# Reshaping a minibinder's interface, swap by swap

We begin with a helical minibinder of 74 residues, resting against its target, the 16S rRNA aminocarboxypropyltransferase of Thermoplasma volcanium. Every structure and binding verdict here is predicted, and none is measured.

The target: MTGIYYLYLRQDDPKKATMRKLERFGLAKRVDIKGVGLKLVLTPYADIFLSREDAVLYEKYGLCVIEGSWNKIDSIKSLKFRIERRLPALLAANPVNYGKIGILSSVEATAAALYIIGYWDTAYALLSKFSWGLNFIKLNENPLNEYSTADRSEIKKIEESYFG

The starting design: SEDDELTEDFERDVKKFMSRDPMMRRLKGTKLYDQFFDVMVKFLKALEDGDDEAYDKYRNQLIKLYKEAFKKLR

Here is the predicted structure of the unmutated complex.
Amino acid sequence: MTGIYYLYLRQDDPKKATMRKLERFGLAKRVDIKGVGLKLVLTPYADIFLSREDAVLYEKYGLCVIEGSWNKIDSIKSLKFRIERRLPALLAANPVNYGKIGILSSVEATAAALYIIGYWDTAYALLSKFSWGLNFIKLNENPLNEYSTADRSEIKKIEESYFG
Amino acid sequence: SEDDELTEDFERDVKKFMSRDPMMRRLKGTKLYDQFFDVMVKFLKALEDGDDEAYDKYRNQLIKLYKEAFKKLR
């Protein structure tokens, strides 16, 4: 499995270190800031929604998520990555934040991105490593399918139709 | 030249993507498929060149092509 990366900002809670678990299975690879390059970075601070148009960027450069605590994520706020995307709203299925809007684990964020850009099989493969993982797709089936079949200009309307 | 070599690399990468992507495969043989190829090559080149104006232009063109593709494939 290639093309899936994470920027690690030390995570003391092992339940929240989902990308490190994926790396142990060979499904993700750690990078430092210098190694990000043109990888598509998922960050809540991006101005641009992730959408199907990003599939070619994922195929060529890969996808990078940020795994770490919120106080370390605030230090990332000042960083500017070459390619940044924001996920539209989705419900968390992980046991820490179950049912909350937009507070996704790193593996949920990664799988959501893959699903939206059309890499369903990969999204399922990552989520299958967690007992709660596949419920994420089931819980969000309708908005995920709509996000994945819409161009970027429509993502906000879809989000508002589900989450206000 | 070096620009020609880089363009060939982008063309190779886009061809690989489009041959694997289920949506692009459904469009194969159409004018829209050829438009995706052309715009994606220019988009990736603009990105790697750091040409922000061209990057924004081709990104907007890709949005329009995807909108057209979703209508065509419904």

The binder's first and third helices cover a hydrophobic patch formed by target Leu38, Val56, Leu57 and Tyr61, with salt bridges to target Glu59 and Lys60. Its fourth helix crosses charged ground around target Arg52, Glu53, Asp151 and Arg152.

## Trial 1: Positions 10 and 59

We try glutamate in place of Phe10, which touches target Lys60, and leucine in place of Arg59, which sits near target Arg85 and Arg152. For this variant, predicted affinity holds steady. Glu10 has no lasting contact, while Leu59 removes a pairing of like charges, so a loss and a gain may cancel.

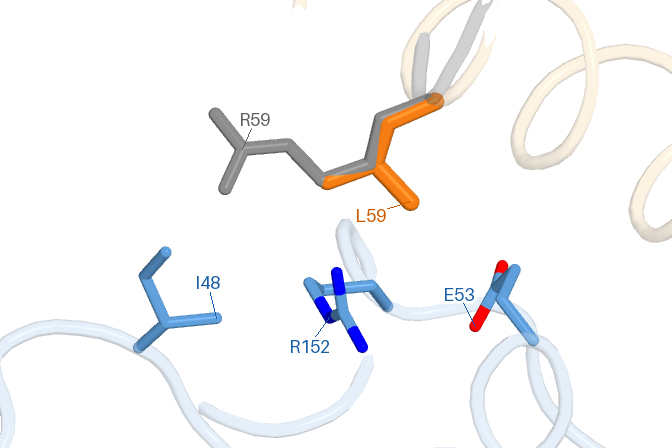
Leucine in place of Arg59 near target Glu53 and Arg152, with the old side chain gray, the new one orange and target residues blue. The close-ups each come from a single predicted structure, whose polar contacts are dashed; the description keeps to bonds found in a majority of the models.

## Trial 2: Positions 23 and 62

Next comes alanine in place of Met23, which leans on target Arg52, with asparagine in place of Leu62, which grazes target Glu53. In the model, this variant performs far worse than the running best. No reliable placement emerges, so contacts cannot tell us why.

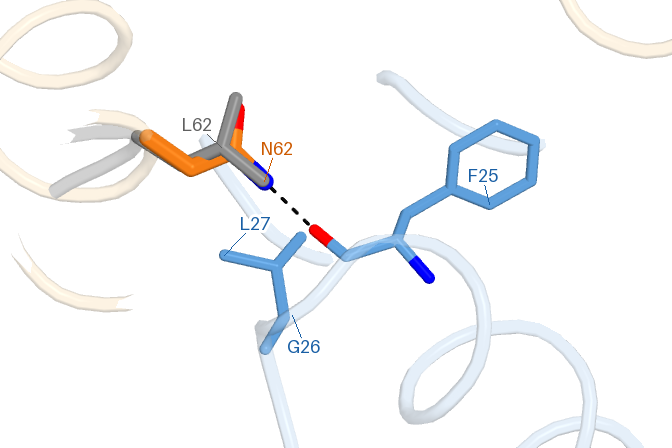
Asparagine in place of Leu62, with the old binder overlaid on the new pose, by target Phe25, Gly26 and Leu27.

## Trial 3: Positions 10 and 13

Take lysine in place of Phe10 and tyrosine in place of Asp13. Both original residues touch target Lys60, and the aspartate forms a salt bridge. I'd call this pair a loser for predicted binding. Tyr13 hydrogen-bonds to the target backbone, but Lys60 trades a negative partner for a positive neighbor, probably a poor exchange.

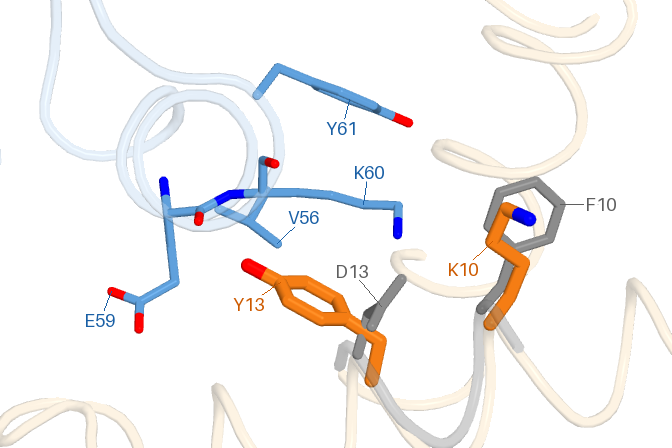
Lysine in place of Phe10 and tyrosine in place of Asp13, beside target Glu59 and Lys60.

## Trial 4: Position 10

What about tyrosine in place of Phe10, against target Lys60? Predicted affinity stays about the same. Tyr10 keeps no stable hold on the target, which suggests the original contact contributes little.

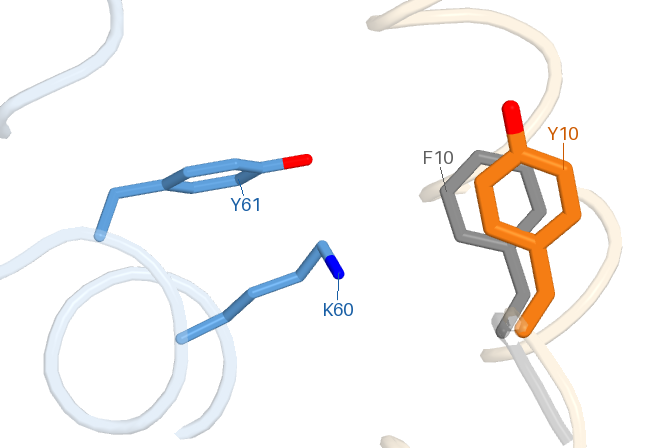
Tyrosine in place of Phe10, with target Lys60 and Tyr61.

## Trial 5: Positions 48 and 62

Here we have aspartate in place of Glu48 and histidine in place of Leu62. Glu48 touches target Leu38, pairs with Lys60 and hydrogen-bonds to Tyr61; Leu62 skims target Glu53. Should these swaps be made, recognition is expected to deteriorate sharply. His62 settles against Glu53, but Asp48 loses both polar links. It may be too short, though either swap could be responsible.

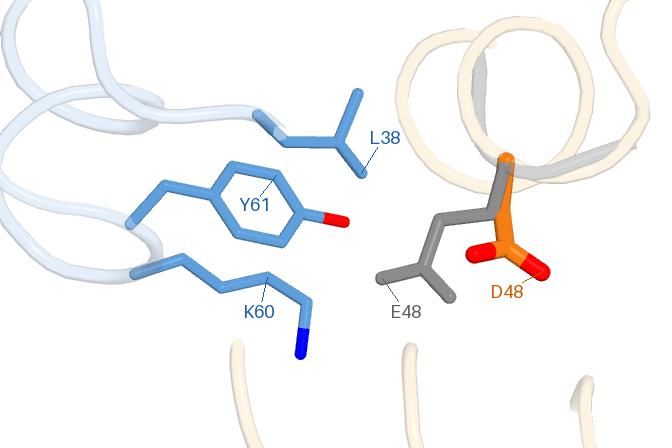
Aspartate in place of Glu48, near target Leu38, Lys60 and Tyr61.

## Trial 6: Position 47

Consider valine in place of Leu47, which nestles among target Leu38, Tyr61 and Ile83. For this variant, computed affinity improves, and we carry it forward. Val47 keeps Leu38, Tyr61 and a backbone hydrogen bond to target Arg82, although binder Glu48 loses its salt bridge. Perhaps the smaller hydrophobic side chain seats more comfortably.

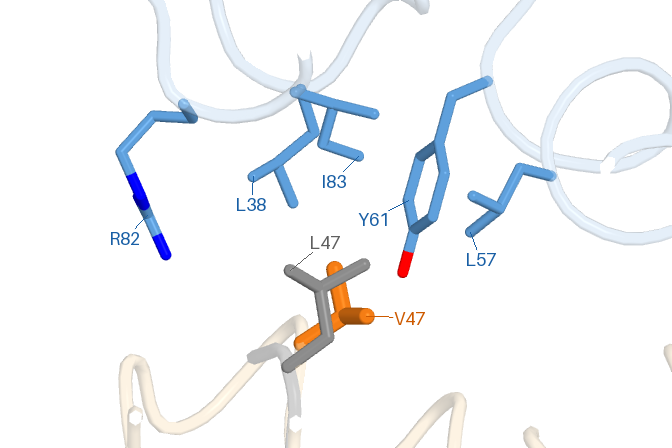
Valine in place of Leu47, among target Leu38, Tyr61, Arg82 and Ile83.

## Trial 7: Position 43

One helical turn away, we try leucine in place of Phe43, which covers target Val56 and Leu57. This variant is predicted to perform slightly better than the running best, and it takes over. Leu43 touches only Leu57, so the contacts don't explain the small gain.

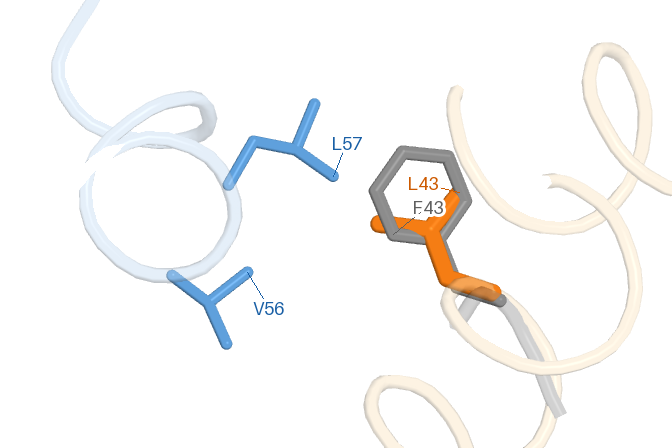
Leucine in place of Phe43, beside target Val56 and Leu57.

## Trial 8: Position 40

Now put isoleucine in place of Met40, which rests on target Val56. I'd call this a loser for modelled binding. Ile40 still reaches Val56, but binder Leu43 loses target Leu57, and binder Leu44 shifts from target Lys60 to Val56. Branching close to the backbone may disturb the neighbors' packing.

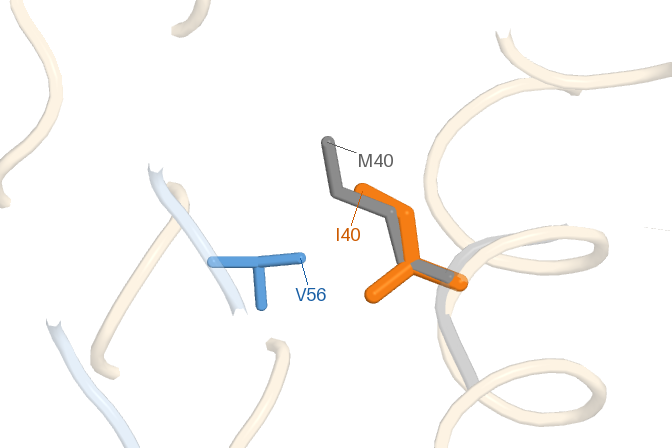
Isoleucine in place of Met40, with target Val56.

## Trial 9: Position 59

We try tryptophan in place of Arg59, whose positive charge lies near target Arg85 and Arg152. Predicted affinity is essentially unchanged. The ring spreads over both arginines and target Glu53, Asp54 and Leu57, while binder Leu43 loses Leu57. More contact need not mean a better design.

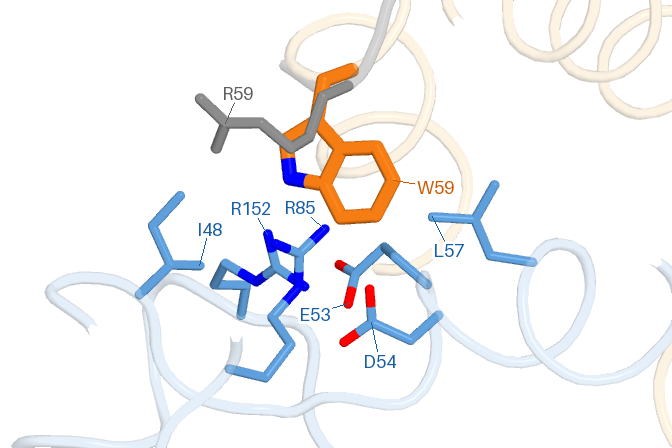
Tryptophan in place of Arg59, among target Glu53, Asp54, Leu57, Arg85 and Arg152.

## Trial 10: Position 70

Next is tyrosine in place of Phe70, which lies against target Arg52, Thr149 and Ala150. Should this swap be made, recognition is predicted to deteriorate. The ring leaves Arg52, and binder Lys67 loses its salt bridge to target Glu154. The added hydroxyl may be awkward to accommodate in this setting.

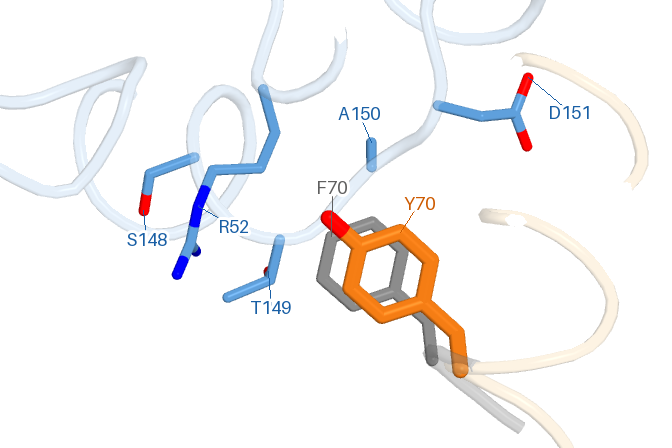
Tyrosine in place of Phe70, near target Arg52, Thr149 and Ala150.

## Trial 11: Positions 13 and 62

Take tyrosine in place of Asp13, the partner of target Lys60, and lysine in place of Leu62, now resting on target Glu53. For this variant, predicted affinity declines steeply. The model cannot place the binder with confidence. Both positions have figured in earlier setbacks, but never alone, so we cannot divide the blame.

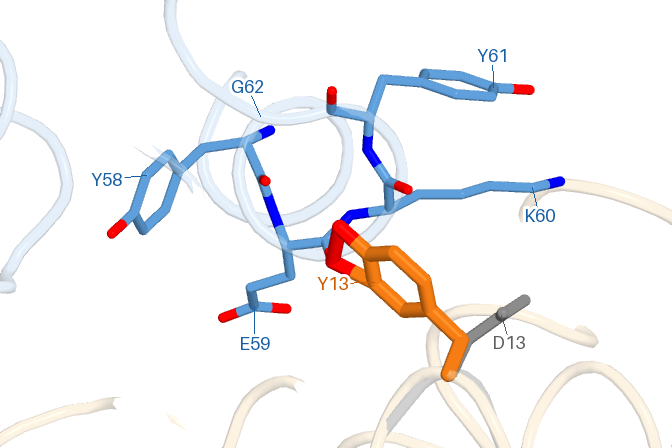
Tyrosine in place of Asp13, with the old binder overlaid on the new pose, by target Glu59, Lys60 and Tyr61.

## Trial 12: Positions 17 and 47

Here are methionine in place of Phe17, which covers target Ala55, Val56 and Glu59, and glutamine in place of Val47, which meets target Leu38 and Tyr61. The variant performs far worse than the running best in the prediction. Its position is uncertain, though losing a ring and adding a polar group plausibly spoils the hydrophobic fit.

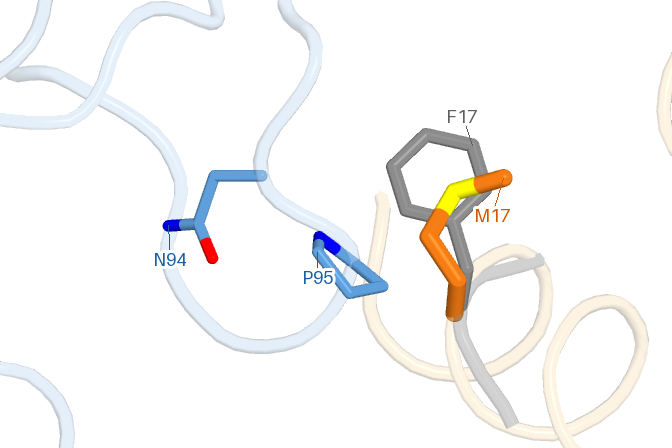
Methionine in place of Phe17, with the old binder overlaid on the new pose, by target Asn94 and Pro95.

## Trial 13: Positions 43 and 59

We combine phenylalanine in place of Leu43, on target Leu57, with tyrosine in place of Arg59, near the target's arginines. I'd call the pair neutral for predicted binding. Phe43 regains target Val56, and Tyr59 hydrogen-bonds to target Ser51 and Asp54. Such bonds may merely replace those made with water.

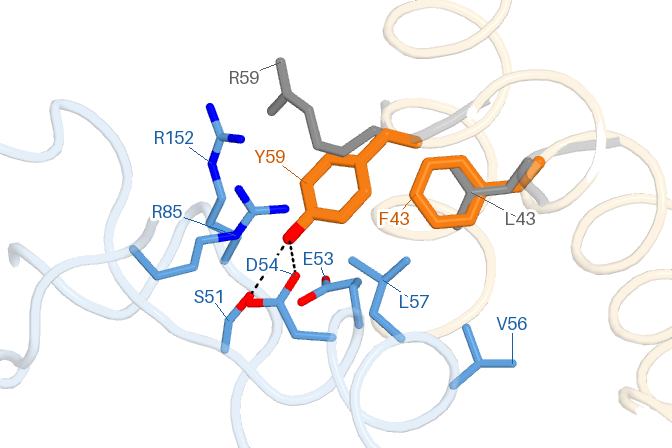
Phenylalanine in place of Leu43 and tyrosine in place of Arg59, with target Ser51, Asp54, Val56 and Leu57.

## Trial 14: Positions 63 and 70

Now histidine in place of Ile63 joins tyrosine in place of Phe70. Ile63 touches target Glu53, Asp151 and Arg152; Phe70 touches target Arg52, Thr149 and Ala150. Predicted affinity stays about level. Tyr70 again leaves Arg52, while His63 hydrogen-bonds to Glu53. Since Tyr70 alone does harm, the histidine seems to compensate.

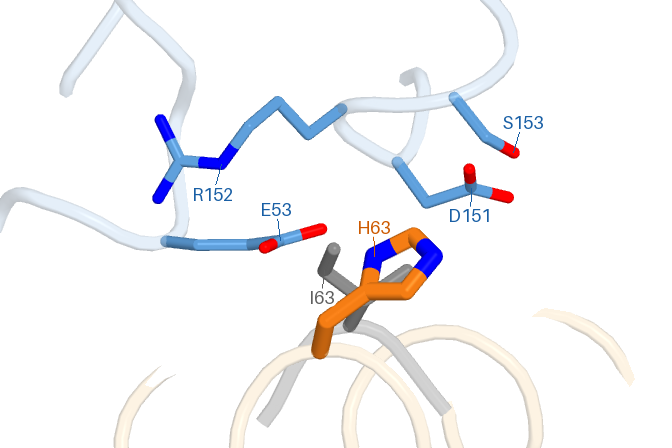
Histidine in place of Ile63, among target Glu53, Asp151, Arg152 and Ser153.

## Trial 15: Positions 10 and 63

Consider leucine in place of Phe10, by now without a persistent contact, and threonine in place of Ile63, amid target Glu53, Asp151 and Arg152. With these swaps, recognition is expected to improve, and both go forward. Leu10 only brushes target Lys60, Thr63 hydrogen-bonds to Glu53, and binder Val47 reaches target Ile83. A small polar residue plausibly suits the charged surroundings of position 63, but neither swap is tested alone.

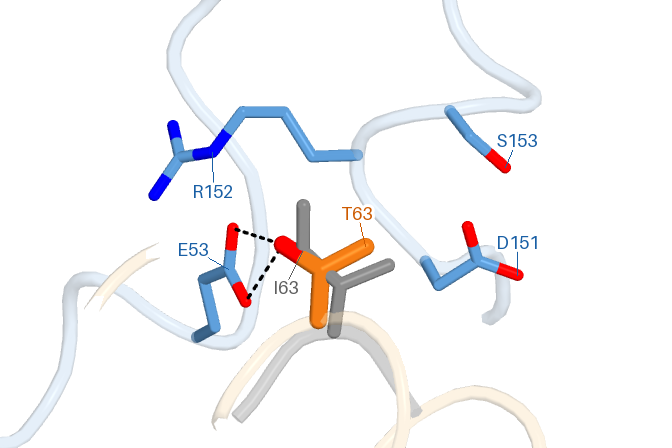
Threonine in place of Ile63, near target Glu53 and Asp151.

## Trial 16: Position 59

We try tyrosine in place of Arg59, which now touches target Ile48 and Arg152. For this variant, computed affinity holds steady. Tyr59 hydrogen-bonds to target Asp54 and Arg85, while binder Val47 loses target Ile83. Position 59 appears to accept quite different chemistries.

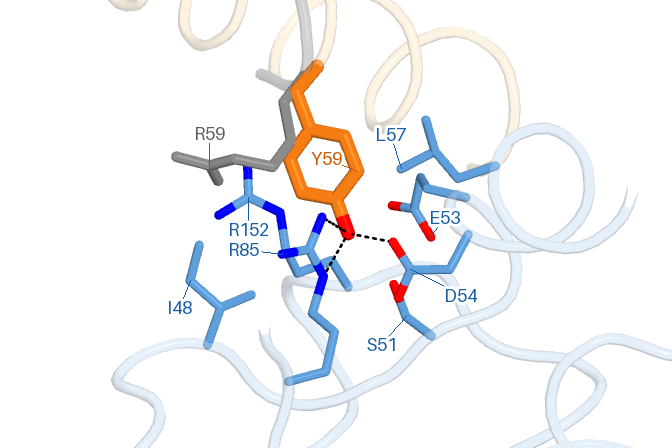
Tyrosine in place of Arg59, with target Glu53, Asp54, Arg85 and Arg152.

## Trial 17: Position 63

What about tyrosine in place of Thr63, which hydrogen-bonds to target Glu53 and touches Asp151? This variant is predicted to perform far worse than the running best. Tyr63 bonds to target Ser153 instead, and binder Tyr66 and Lys67 lose packing against target Arg52 and Asp151. Larger than isoleucine, histidine or threonine, it probably crowds the site.

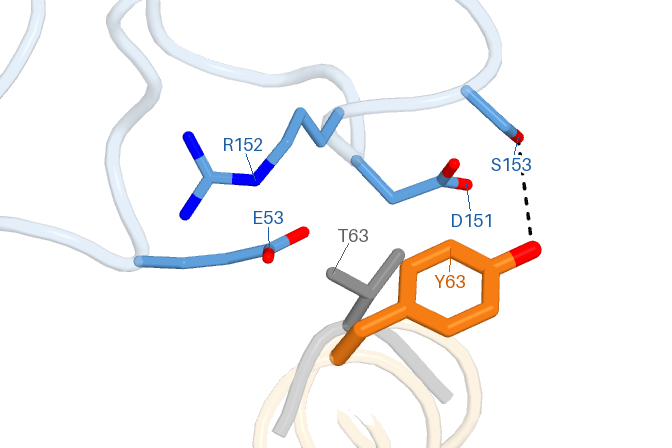
Tyrosine in place of Thr63, beside target Glu53, Asp151 and Ser153.

## Trial 18: Position 67

Put alanine in place of Lys67, which forms salt bridges with target Asp151 and Glu154 and a hydrogen bond with Ser153. I'd call this neutral for modelled binding. Ala67 retains only the packing against Asp151. The lost links may be worth little, or a new bridge from binder Asp21 to target Arg52 may compensate.

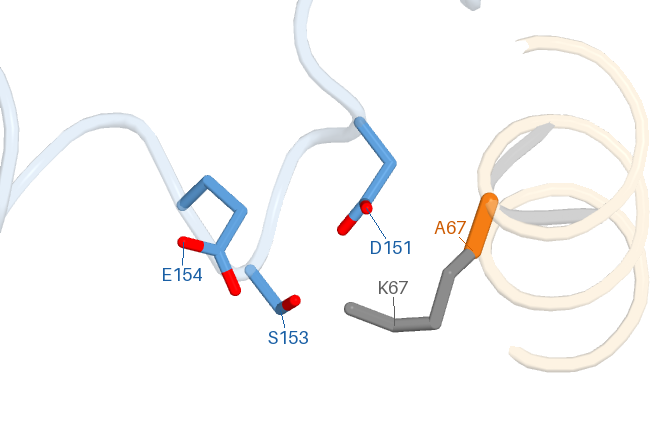
Alanine in place of Lys67, near target Asp151, Ser153 and Glu154.

## Trial 19: Positions 20 and 23

Take valine in place of Arg20, which pairs with target Glu59, and tyrosine in place of Met23, now just grazing target Arg52. Predicted affinity stays much the same. Val20 gives up the salt bridge, while Tyr23 lies against Arg52 and binder Asp21 pairs with that arginine, possibly an even trade.

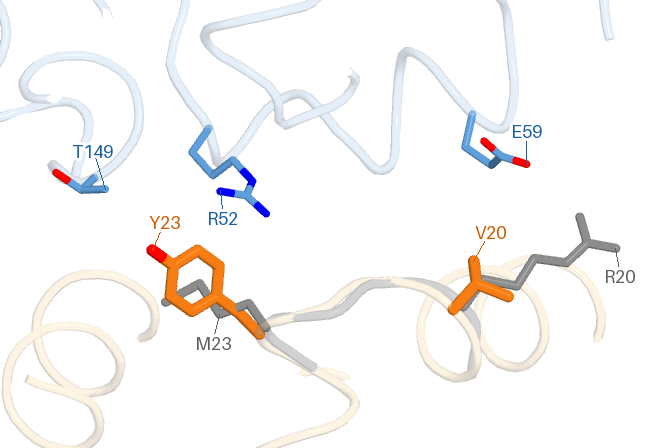
Valine in place of Arg20 and tyrosine in place of Met23, with target Arg52 and Glu59.

## What this target wants

The overall best comes from trial 15. It carries Leu10, Leu43, Val47 and Thr63, has a confidently modelled interface, and is predicted to bind far better than the start.

Its sequence: SEDDELTEDLERDVKKFMSRDPMMRRLKGTKLYDQFFDVMVKLLKAVEDGDDEAYDKYRNQLTKLYKEAFKKLR

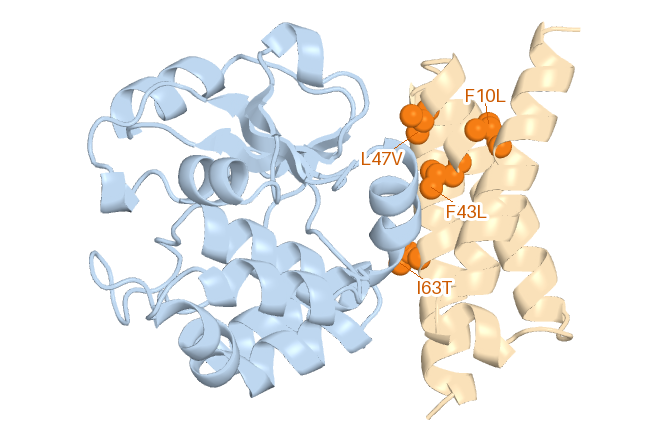
The whole final complex, with the target pale blue, the binder pale orange and side chains that differ from the start as orange spheres.

The predictions favor hydrophobic cover for the target's patch, supplied by binder Phe17, Met40, Leu43, Leu44 and Val47. They prefer compact valine at 47, flexible methionine at 40 and, slightly, leucine at 43. At the edge, binder Asp13 pairs with target Lys60 and binder Glu48 bonds to target Tyr61. Both look worth keeping, as does binder Leu62, though that evidence comes only from paired swaps.

On the charged side, the predictions favor phenylalanine at binder position 70 and, probably, a small polar residue at 63 that reaches target Glu53. Binder Tyr55 and Tyr66 also make contact but remain untested, while positions 10, 20, 59 and 67 look tolerant. The models argue against isoleucine at 40, tyrosine at 63 and a lone tyrosine swap at 70, and against trusting a swap simply because it adds contacts.